A strand edge offers backbone groups that need hydrogen-bond partners, while exposed nonpolar side chains need cover from water. This site, on a phosphoglycerate mutase family protein from Anaeroglobus geminatus, presents both: a strand runs into a short, largely hydrophobic helix and a tail. A 65-residue minibinder has to fit them together.

Target sequence: MRHGKADADNGGKDEDRRLSLRGVTDAAGMAKVIKKHMNARRPVIYASSFARAVDTARAVASELGCLPVKESSDLSTGDLNSFYCRVLRQETENDIICIGHTPYLEAWLHTWTGSVLRFSRAGVALVEYDPYDGPVGKGELIMYVQPAVLSLLRGCF

Starting binder: MDNIRIFKVDDGDKEYIVFYDEDKKEIVAIMGKRLFNKEIEKKVKKYGIKSLKLDEFLDFILKQK

Structure prediction before any mutation:
């Protein structure tokens, strides 16, 4: 999942820009889509350390009733090999929600599935993989949804 | 999202339902056929669904430049 829309911050660091009200609304809407298409097991949420990604993860966690949000610097830097070793290979029993950034998520989706797709803010892709073999070159794209489609298909996802 | 086209895309192995925004010239949703339930089908019936092979779909995308 890409983080939601953030507020502009003319006086602060980019990493400290907070999720906007629109970003919260979009994240909550996409969390309902995620909820419909996940296994019955509790998901684990990993977020980039950027404030807007953590805020997005908290909005998703609130909608799912899932409490733990973990931070990963690999989602901030786009380090796929490190993320696989530290997160994907360790979280073998749970579905994982990753909150990150472009262009890293687009590159990861391509590496996992061969798909060439863009992420809008709060956009989601669902990838199925073997937790013991990882998604690298072996991920299956199950679903890709951008927030814009929800106005058409509200309640279907 | 005023101008949506819906494709059923067959890549020889799997079928996908693809939602394409003609105004923005971008894909806005993809789902595996097993996720395309009757509730979704009812909501999108007015748009129609065009069946394409993957090669035909890629040709369509390239022409939308």
């Amino acid at each position: 999942m890409r983080h939601g829309k953030a507020d502009a911050d003319n006086g602060g660091k980019d990493e400290d820009r907070r999720l906007s009200l629109r970003g919260v609304t979009d994240a909550a809407g996409m969390a309902k889509v995620i909820k419909k298409h996940m296994n019955a097991r509790r998901p684990v949420i990993y977020a980039s350390s950027f404030a807007r990604a953590v805020d997005t993860a908290r909005a998703v966690a609130s909608e799912l009733g899932c409490l733990p949000v973990k931070e990963s610097s690999d989602l901030s830097t786009g380090d796929l090999n490190s993320f696989y070793c530290r997160v994907l290979r360790q979280e073998t029993e749970n579905d994982i929600i990753c909150i990150g950034h472009t262009p890293y998520l687009e590159a990861w989706l391509h590496t996992w599935t061969g798909s060439v797709l863009r992420f809008s803010r709060a956009g989601v892709a669902l990838v199925e993989y073997d937790p013991y073999d990882g998604p690298v070159g072996k991920g299956e794209l199950i679903m890709y949804v951008q927030p814009a489609v929800l106005s058409l298909l509200r309640g279907c996802f | 999202m005023d101008n949506i086209r819906i494709f059923k895309v067959d890549d020889g192995d799997k079928e996908y339902i693809v939602f394409y925004d003609e105004d923005k010239k971008e894909i806005v949703a993809i789902m595996g056929k097993r996720l395309f339930n009757k509730e979704i089908e009812k909501k999108v019936k007015k748009y129609g669904i065009k069946s394409l092979k993957l090669d035909e779909f890629l040709d369509f995308i390239l022409k939308q430049k």

Nothing here is measured in a laboratory: the structures are computed, and each effect is judged from the modelled interface.

The starting binder pairs its third strand with the target's strand, through backbone hydrogen bonds from binder positions 28, 30 and 32 to target Gln146, Tyr144 and Ile142. Its first helix lies against the target's helix and tail. Each mutant is built on and compared with the template, the best design so far, which changes only where stated.

## Mutant 1

After M1H+V28T, how well does this binder bind?

Prediction: Probably less well than before.

On the binder's third strand, Thr28 keeps the backbone bond to target Gln146 but loses valine's packing against Val149. Trading a methyl for a hydroxyl may suit this nonpolar spot poorly. At the binder's N-terminus, Met1 grazes target Ser151, whereas His1 finds no stable contact here.

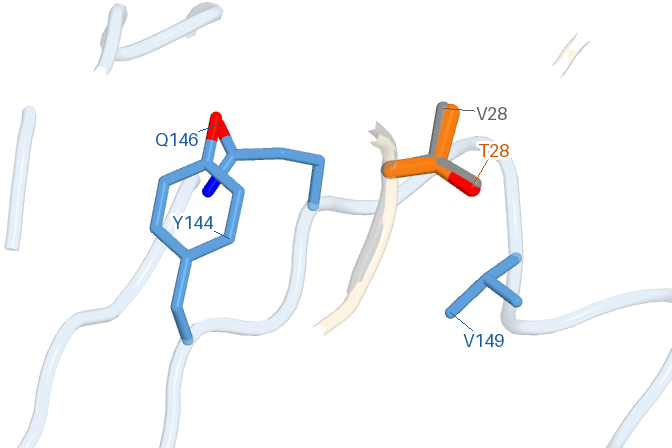
V28T beside target Tyr144, Gln146 and Val149, with the old side chain gray, the new one orange and target residues blue. These views use one predicted model apiece and draw its polar contacts as dashes; a bond that most other predictions lack is treated as absent in the text.

## Mutant 2

If F19K+E26F were the only difference from the template, would binding remain the same?

Prediction: No, it would decrease sharply.

The mutant cannot be placed reliably on the target. In the template, the binder's second-strand Phe19 rests on target Leu153, and its third-strand Glu26 forms a salt bridge with target Arg118. Putting charge on a hydrophobic patch and removing an ion pair could each be costly.

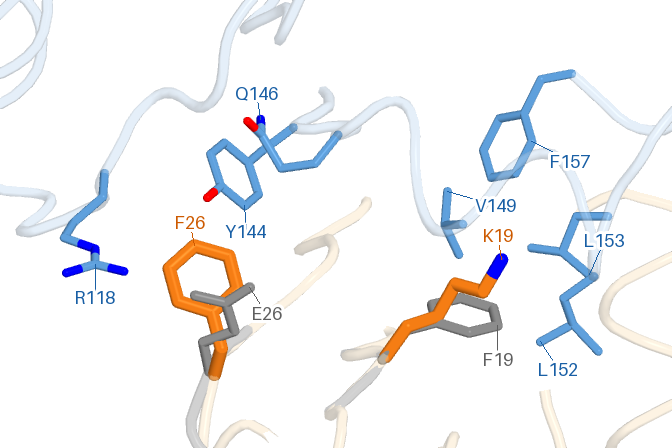
F19K+E26F overlaid on the template's pose, near target Arg118, Val149 and Leu153.

## Mutant 3

Does A29S+L35Y help or harm binding?

Prediction: It harms.

Binder Ser29 retains alanine's contact with target Val149 and adds a hydrogen bond to the Tyr144 backbone. In the following binder loop, Tyr35 keeps leucine's contacts with target Ile142 and Met143 and also reaches His37. Although binder Ile4 leaves target Leu152, these mostly added contacts do not explain the decline.

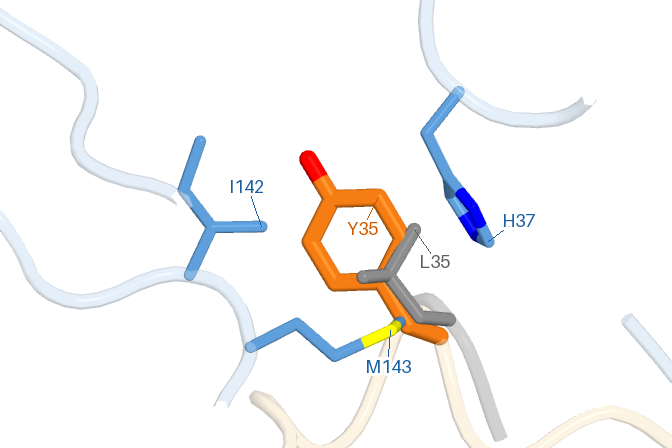
L35Y with target His37, Ile142 and Met143.

## Mutant 4

Compared with the template, does I27F+A29W have improved binding?

Prediction: No, binding declines steeply.

No dependable pose emerges. Both positions lie on the binder's pairing strand, where Ile27 meets target Tyr144 and Ala29 meets target Val149. Two bulky rings may crowd the strands apart.

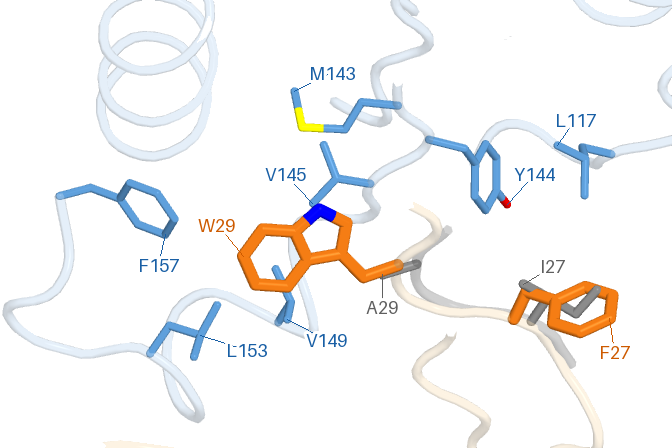
I27F+A29W near target Leu117, Tyr144, Val149 and Phe157.

## Mutant 5

What's the binding verdict on V28I+Y47V?

Prediction: Indifferent, with no real change.

Binder Ile28 preserves the bond to target Gln146 and the packing on Val149, and extends to Ala148. In the binder's helix, shrinking Tyr47 to valine leaves only a glancing contact with target Leu152. A gain and a loss may cancel, or both may be minor.

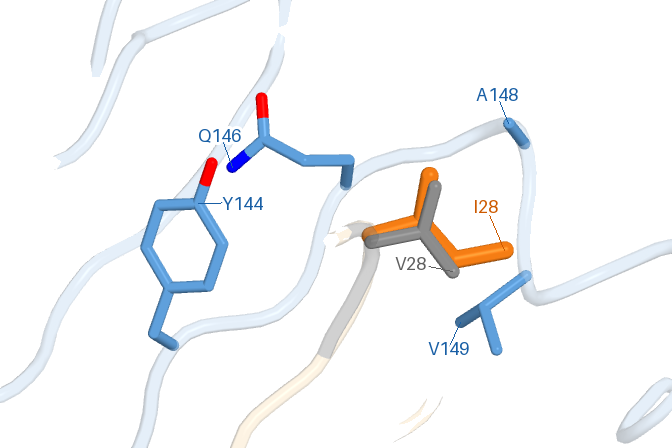
V28I with target Gln146, Ala148 and Val149.

## Mutant 6

After K14I+E26R, how well does this binder bind?

Prediction: Probably far less well than before.

The model finds no convincing complex. Two salt bridges lose their binder partners: second-strand Lys14 with target Glu140, and Glu26 with target Arg118. Arg26 could also repel that arginine. Both replacements of Glu26 accompany steep declines, though neither is tested alone.

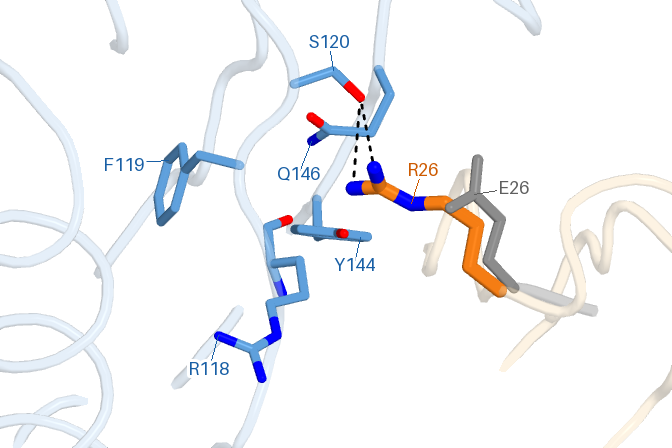
E26R near target Arg118, Ser120 and Tyr144.

## Mutant 7

If M1F+V44W were the only difference from the template, would binding remain the same?

Prediction: No, it would decrease.

Binder Phe1 settles against target Ser151 and Leu152, which methionine hardly engages. In the binder's helix, Val44 only brushes target Leu153, while Trp44 covers Leu152, Leu153 and Cys156. However, binder Ala29 loses target Val149 and binder Lys43 loses Cys156, so the added bulk may displace existing packing.

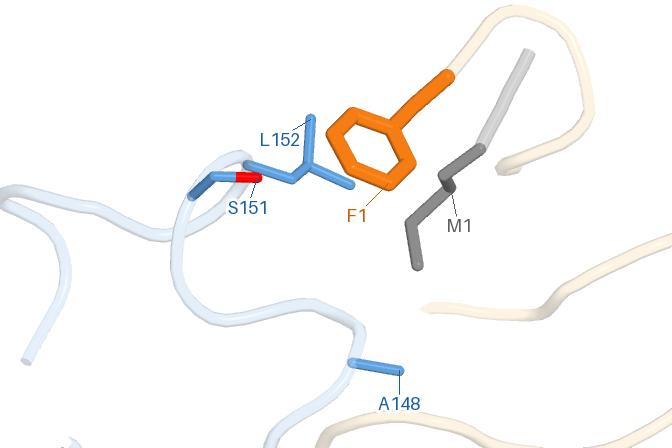
M1F near target Ala148, Ser151 and Leu152, with the old binder overlaid on the new pose.

## Mutant 8

Does E39S+K43I help or harm binding?

Prediction: Neither, really.

In the binder's helix, Ser39 touches target Cys156, where glutamate has no lasting contact. Ile43 exchanges lysine's contact with Cys156 for one with target Leu153. This stretch seems able to rearrange its contacts at little cost.

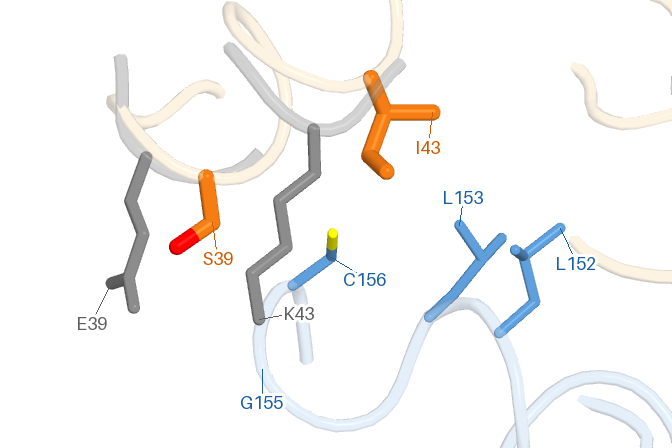
E39S+K43I near target Leu153 and Cys156, with the old binder overlaid on the new pose.

## Mutant 9

Compared with the template, does V44L+Y47V have improved binding?

Prediction: No, binding declines.

Neither new side chain holds a contact, so the binder's helix gives up Tyr47's packing on target Leu152 and Val44's light touch on Leu153. Y47V also appears in the neutral mutant 5, suggesting that Leu44 is costly here or that Ile28 compensates there.

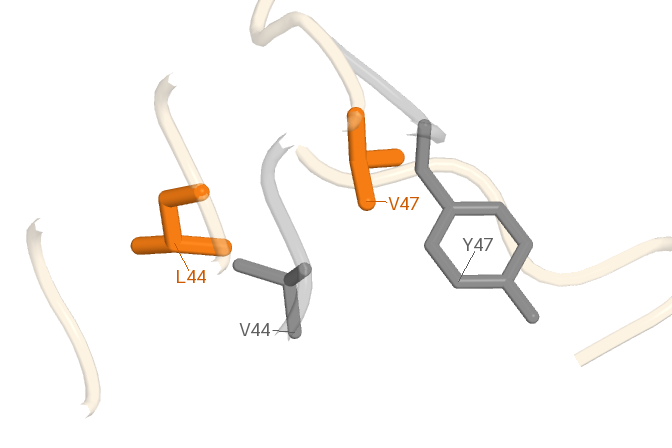
V44L+Y47V with the old binder overlaid on the new pose and no target residue close enough to draw.

## Mutant 10

What's the binding verdict on M31L+Y47D?

Prediction: Unfavorable, with weaker binding.

On the pairing strand, binder Leu31 contacts target Met143 in place of methionine's partner, Phe157. Binder Asp47 no longer covers target Leu152. The pose shifts, separating binder Phe19 from target Leu153 and binder Ala29 from Val149. Lost hydrophobic cover is a plausible cause.

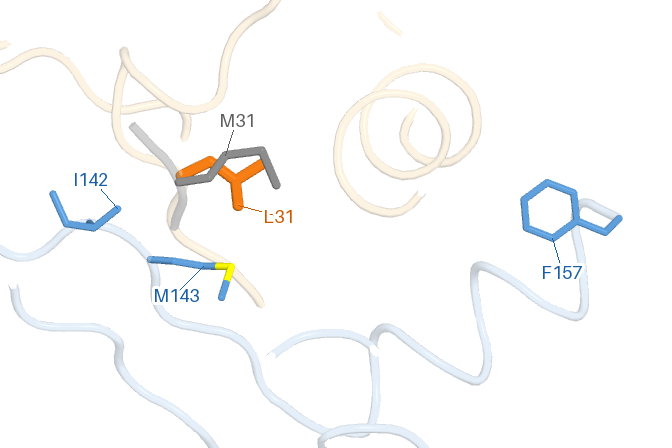
M31L with target Ile142, Met143 and Phe157.

## Mutant 11

After I27E+E39D, how well does this binder bind?

Prediction: Probably about as well as before.

Binder Glu27 replaces isoleucine's packing on target Tyr144 with a backbone hydrogen bond to it, and leans on Leu117. Binder Asp39 just grazes target Cys156. Position 27 apparently tolerates charge, perhaps because the carboxylate can reach water.

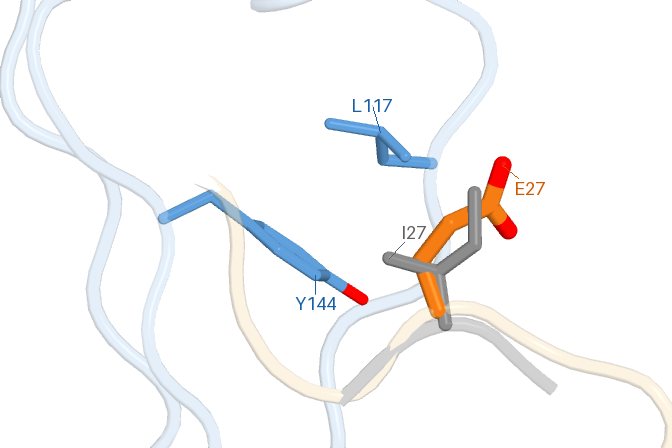
I27E with target Leu117 and Tyr144.

## Mutant 12

If K14Q+E39D were the only difference from the template, would binding remain the same?

Prediction: No, it would decrease.

Binder Gln14 offers target Glu140 a neutral hydrogen bond in place of lysine's salt bridge and packing. Binder Asp39 now rests on target Cys156. Since E39D is tolerated in mutant 11, the lost positive charge is the likelier cause.

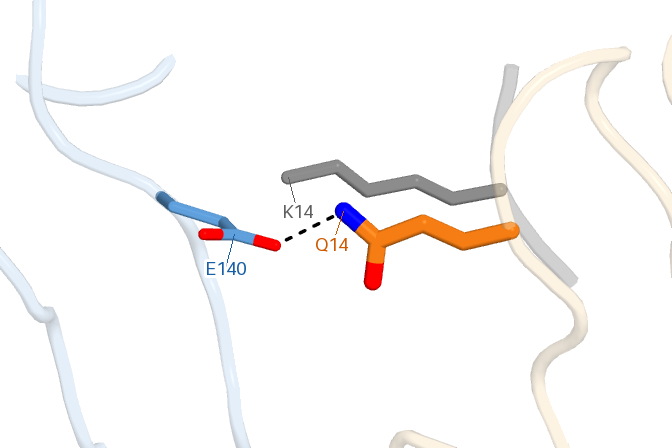
K14Q with target Glu140.

## Mutant 13

Does A29E+E39Q help or harm binding?

Prediction: It harms greatly.

No trustworthy pose is found. Binder Ala29 faces target Val149, so glutamate would probably bury a charge among nonpolar groups. Binder Glu39 has no stable contact to lose, which points toward position 29.

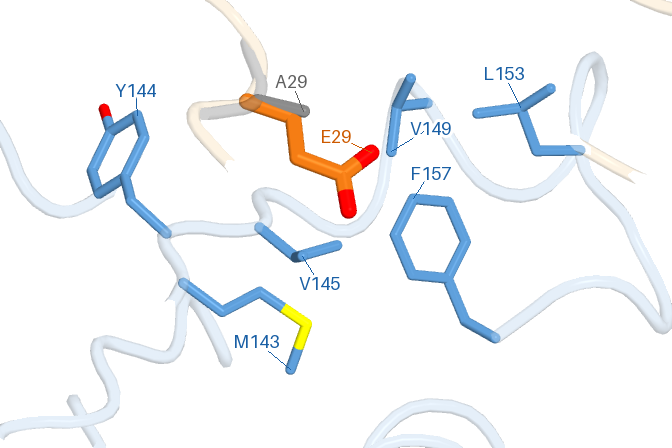
A29E overlaid on the template's pose, near target Val145, Val149, Leu153 and Phe157.

## Mutant 14

Compared with the template, does A29F+M31F have improved binding?

Prediction: No, binding declines.

Binder Phe29 reaches beyond alanine's partner, target Val149, to Val145, Leu153 and Phe157. Binder Phe31 leaves Phe157 for target His37 and Met143, while binder Leu35 loses Met143. A ring can therefore fit at 29, but the pair may disturb the surrounding packing.

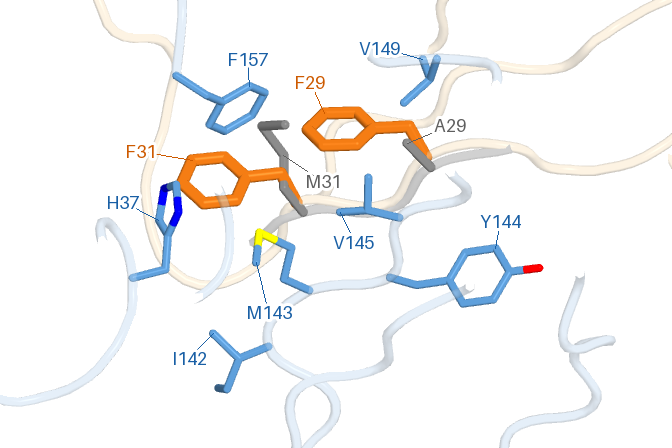
A29F+M31F with target His37, Met143, Val149 and Phe157.

## Mutant 15

What's the binding verdict on K43W+Y47I?

Prediction: Indifferent, with no real change.

Binder Trp43 trades target Cys156 for Leu152 and Leu153, while binder Ile47 loses tyrosine's contact with Leu152. The new ring may take over that covering role. Binder Lys14 also loses its bridge to target Glu140, without an evident penalty.

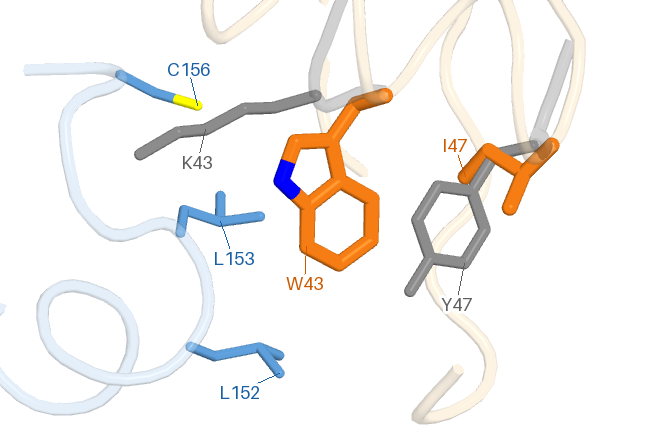
K43W+Y47I near target Leu152, Leu153 and Cys156, with the old binder overlaid on the new pose.

## Mutant 16

After R34K+K43Y, how well does this binder bind?

Prediction: Probably about as well as before.

In the binder's loop, Lys34 does not maintain arginine's salt bridge with target Glu128. Binder Tyr43 keeps target Cys156, adds Leu153 and hydrogen-bonds to the Leu152 backbone. The bridge seems dispensable, as it also disappears in the neutral mutant 11.

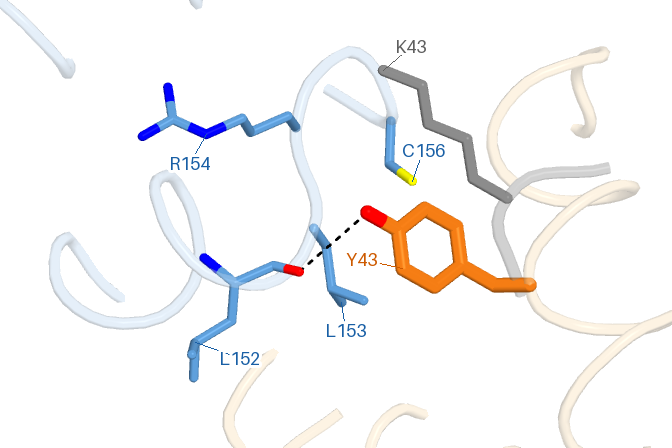
K43Y near target Leu152, Leu153 and Cys156, with the old binder overlaid on the new pose.

## Mutant 17

If Y16H+F19Q were the only difference from the template, would binding remain the same?

Prediction: No, it would decrease sharply.

The binder has no reliable placement. On its second strand, Tyr16 only skims target Leu141, whereas Phe19 packs against target Leu153. As in mutant 2, a polar replacement for Phe19 may undermine this contact or the binder's own fold.

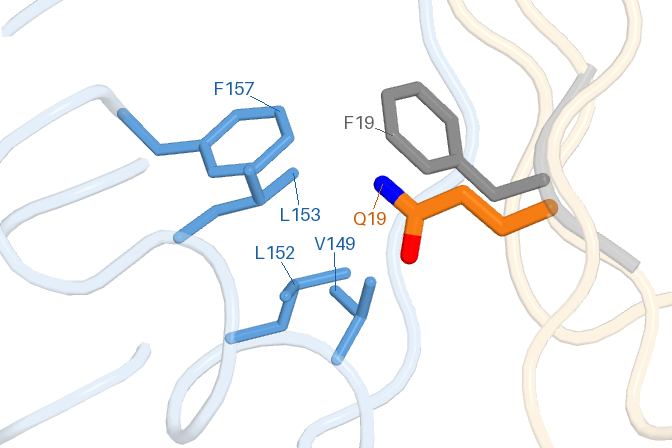
F19Q overlaid on the template's pose, near target Val149, Leu152 and Leu153.

## Mutant 18

Does M1H+I40L help or harm binding?

Prediction: It helps.

Binder His1 turns methionine's faint contact into a hydrogen bond with target Ser151 and packing on Leu152. In the binder's helix, Leu40 keeps isoleucine's contact with target Cys156. Binder Phe19 gains Leu152, while binder Lys14 lets go of target Glu140. His1 makes no stable contact in mutant 1, so its contribution may depend on context, and neither mutation can take sole credit. Both carry forward into the new template.

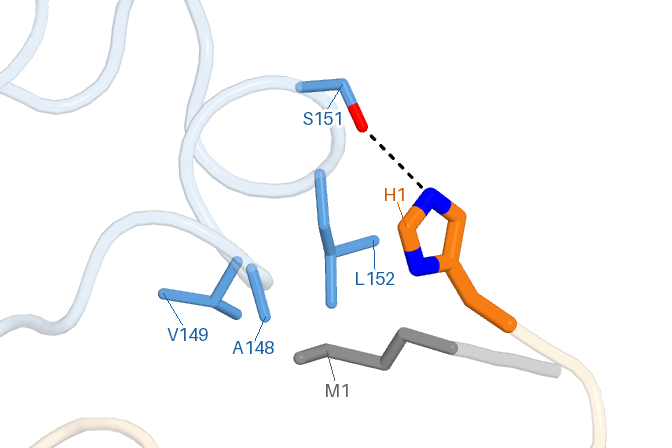
M1H with target Ala148, Ser151 and Leu152.

## Mutant 19

Compared with the template, does G32K+K65Q have improved binding?

Prediction: Yes, binding improves.

Binder Lys32 keeps glycine's backbone bond to target Ile142, and its side chain lies along Ile142 and Glu140, forming a salt bridge with the latter. Binder Leu40 also gains target Leu153 and Phe157. The binder's C-terminal residue 65 makes no lasting contact as lysine or glutamine, so G32K is the likelier contributor, though it is not isolated. Both mutations carry forward.

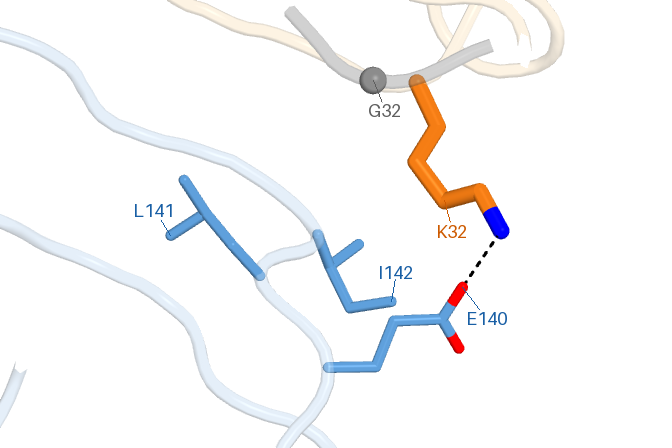
G32K with target Glu140, Leu141 and Ile142.

## What this target wants

The best design carries M1H+G32K+I40L+K65Q. It has a confidently modelled interface and is predicted to bind far better than the starting binder.

Final binder: HDNIRIFKVDDGDKEYIVFYDEDKKEIVAIMKKRLFNKELEKKVKKYGIKSLKLDEFLDFILKQQ

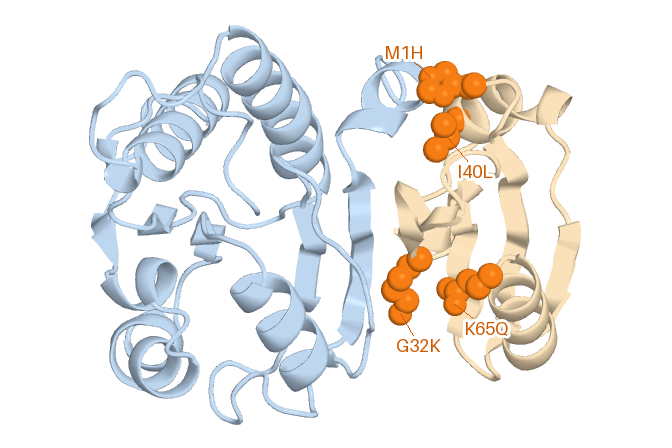
The final complex, with the target pale blue, the binder pale orange and side chains that differ from the start as orange spheres.

The predictions favor a binder strand paired through positions 28, 30 and 32, with nonpolar side chains along it: valine or isoleucine at 28 against target Val149, Ile30 against Leu117 and Tyr144, and Met31 against Phe157. They favor covering target Leu152, Leu153, Cys156 and Phe157 with binder Phe19, Leu40 and Val44. At the edges, they favor binder Lys32 beside target Glu140 and, in this setting, binder His1 beside Ser151. Binder positions 27, 39 and 43 appear more permissive.

Because mutations come in pairs, the cautions are inferences. Avoid polar replacements for binder Phe19, replacements for Ala29 or Met31, and larger residues at 44. Keeping binder Glu26 and Lys14 is also prudent, although their salt bridges are absent from the final model. Overall, the predictions favor preserving the hydrophobic fit and placing complementary polar groups around its rim.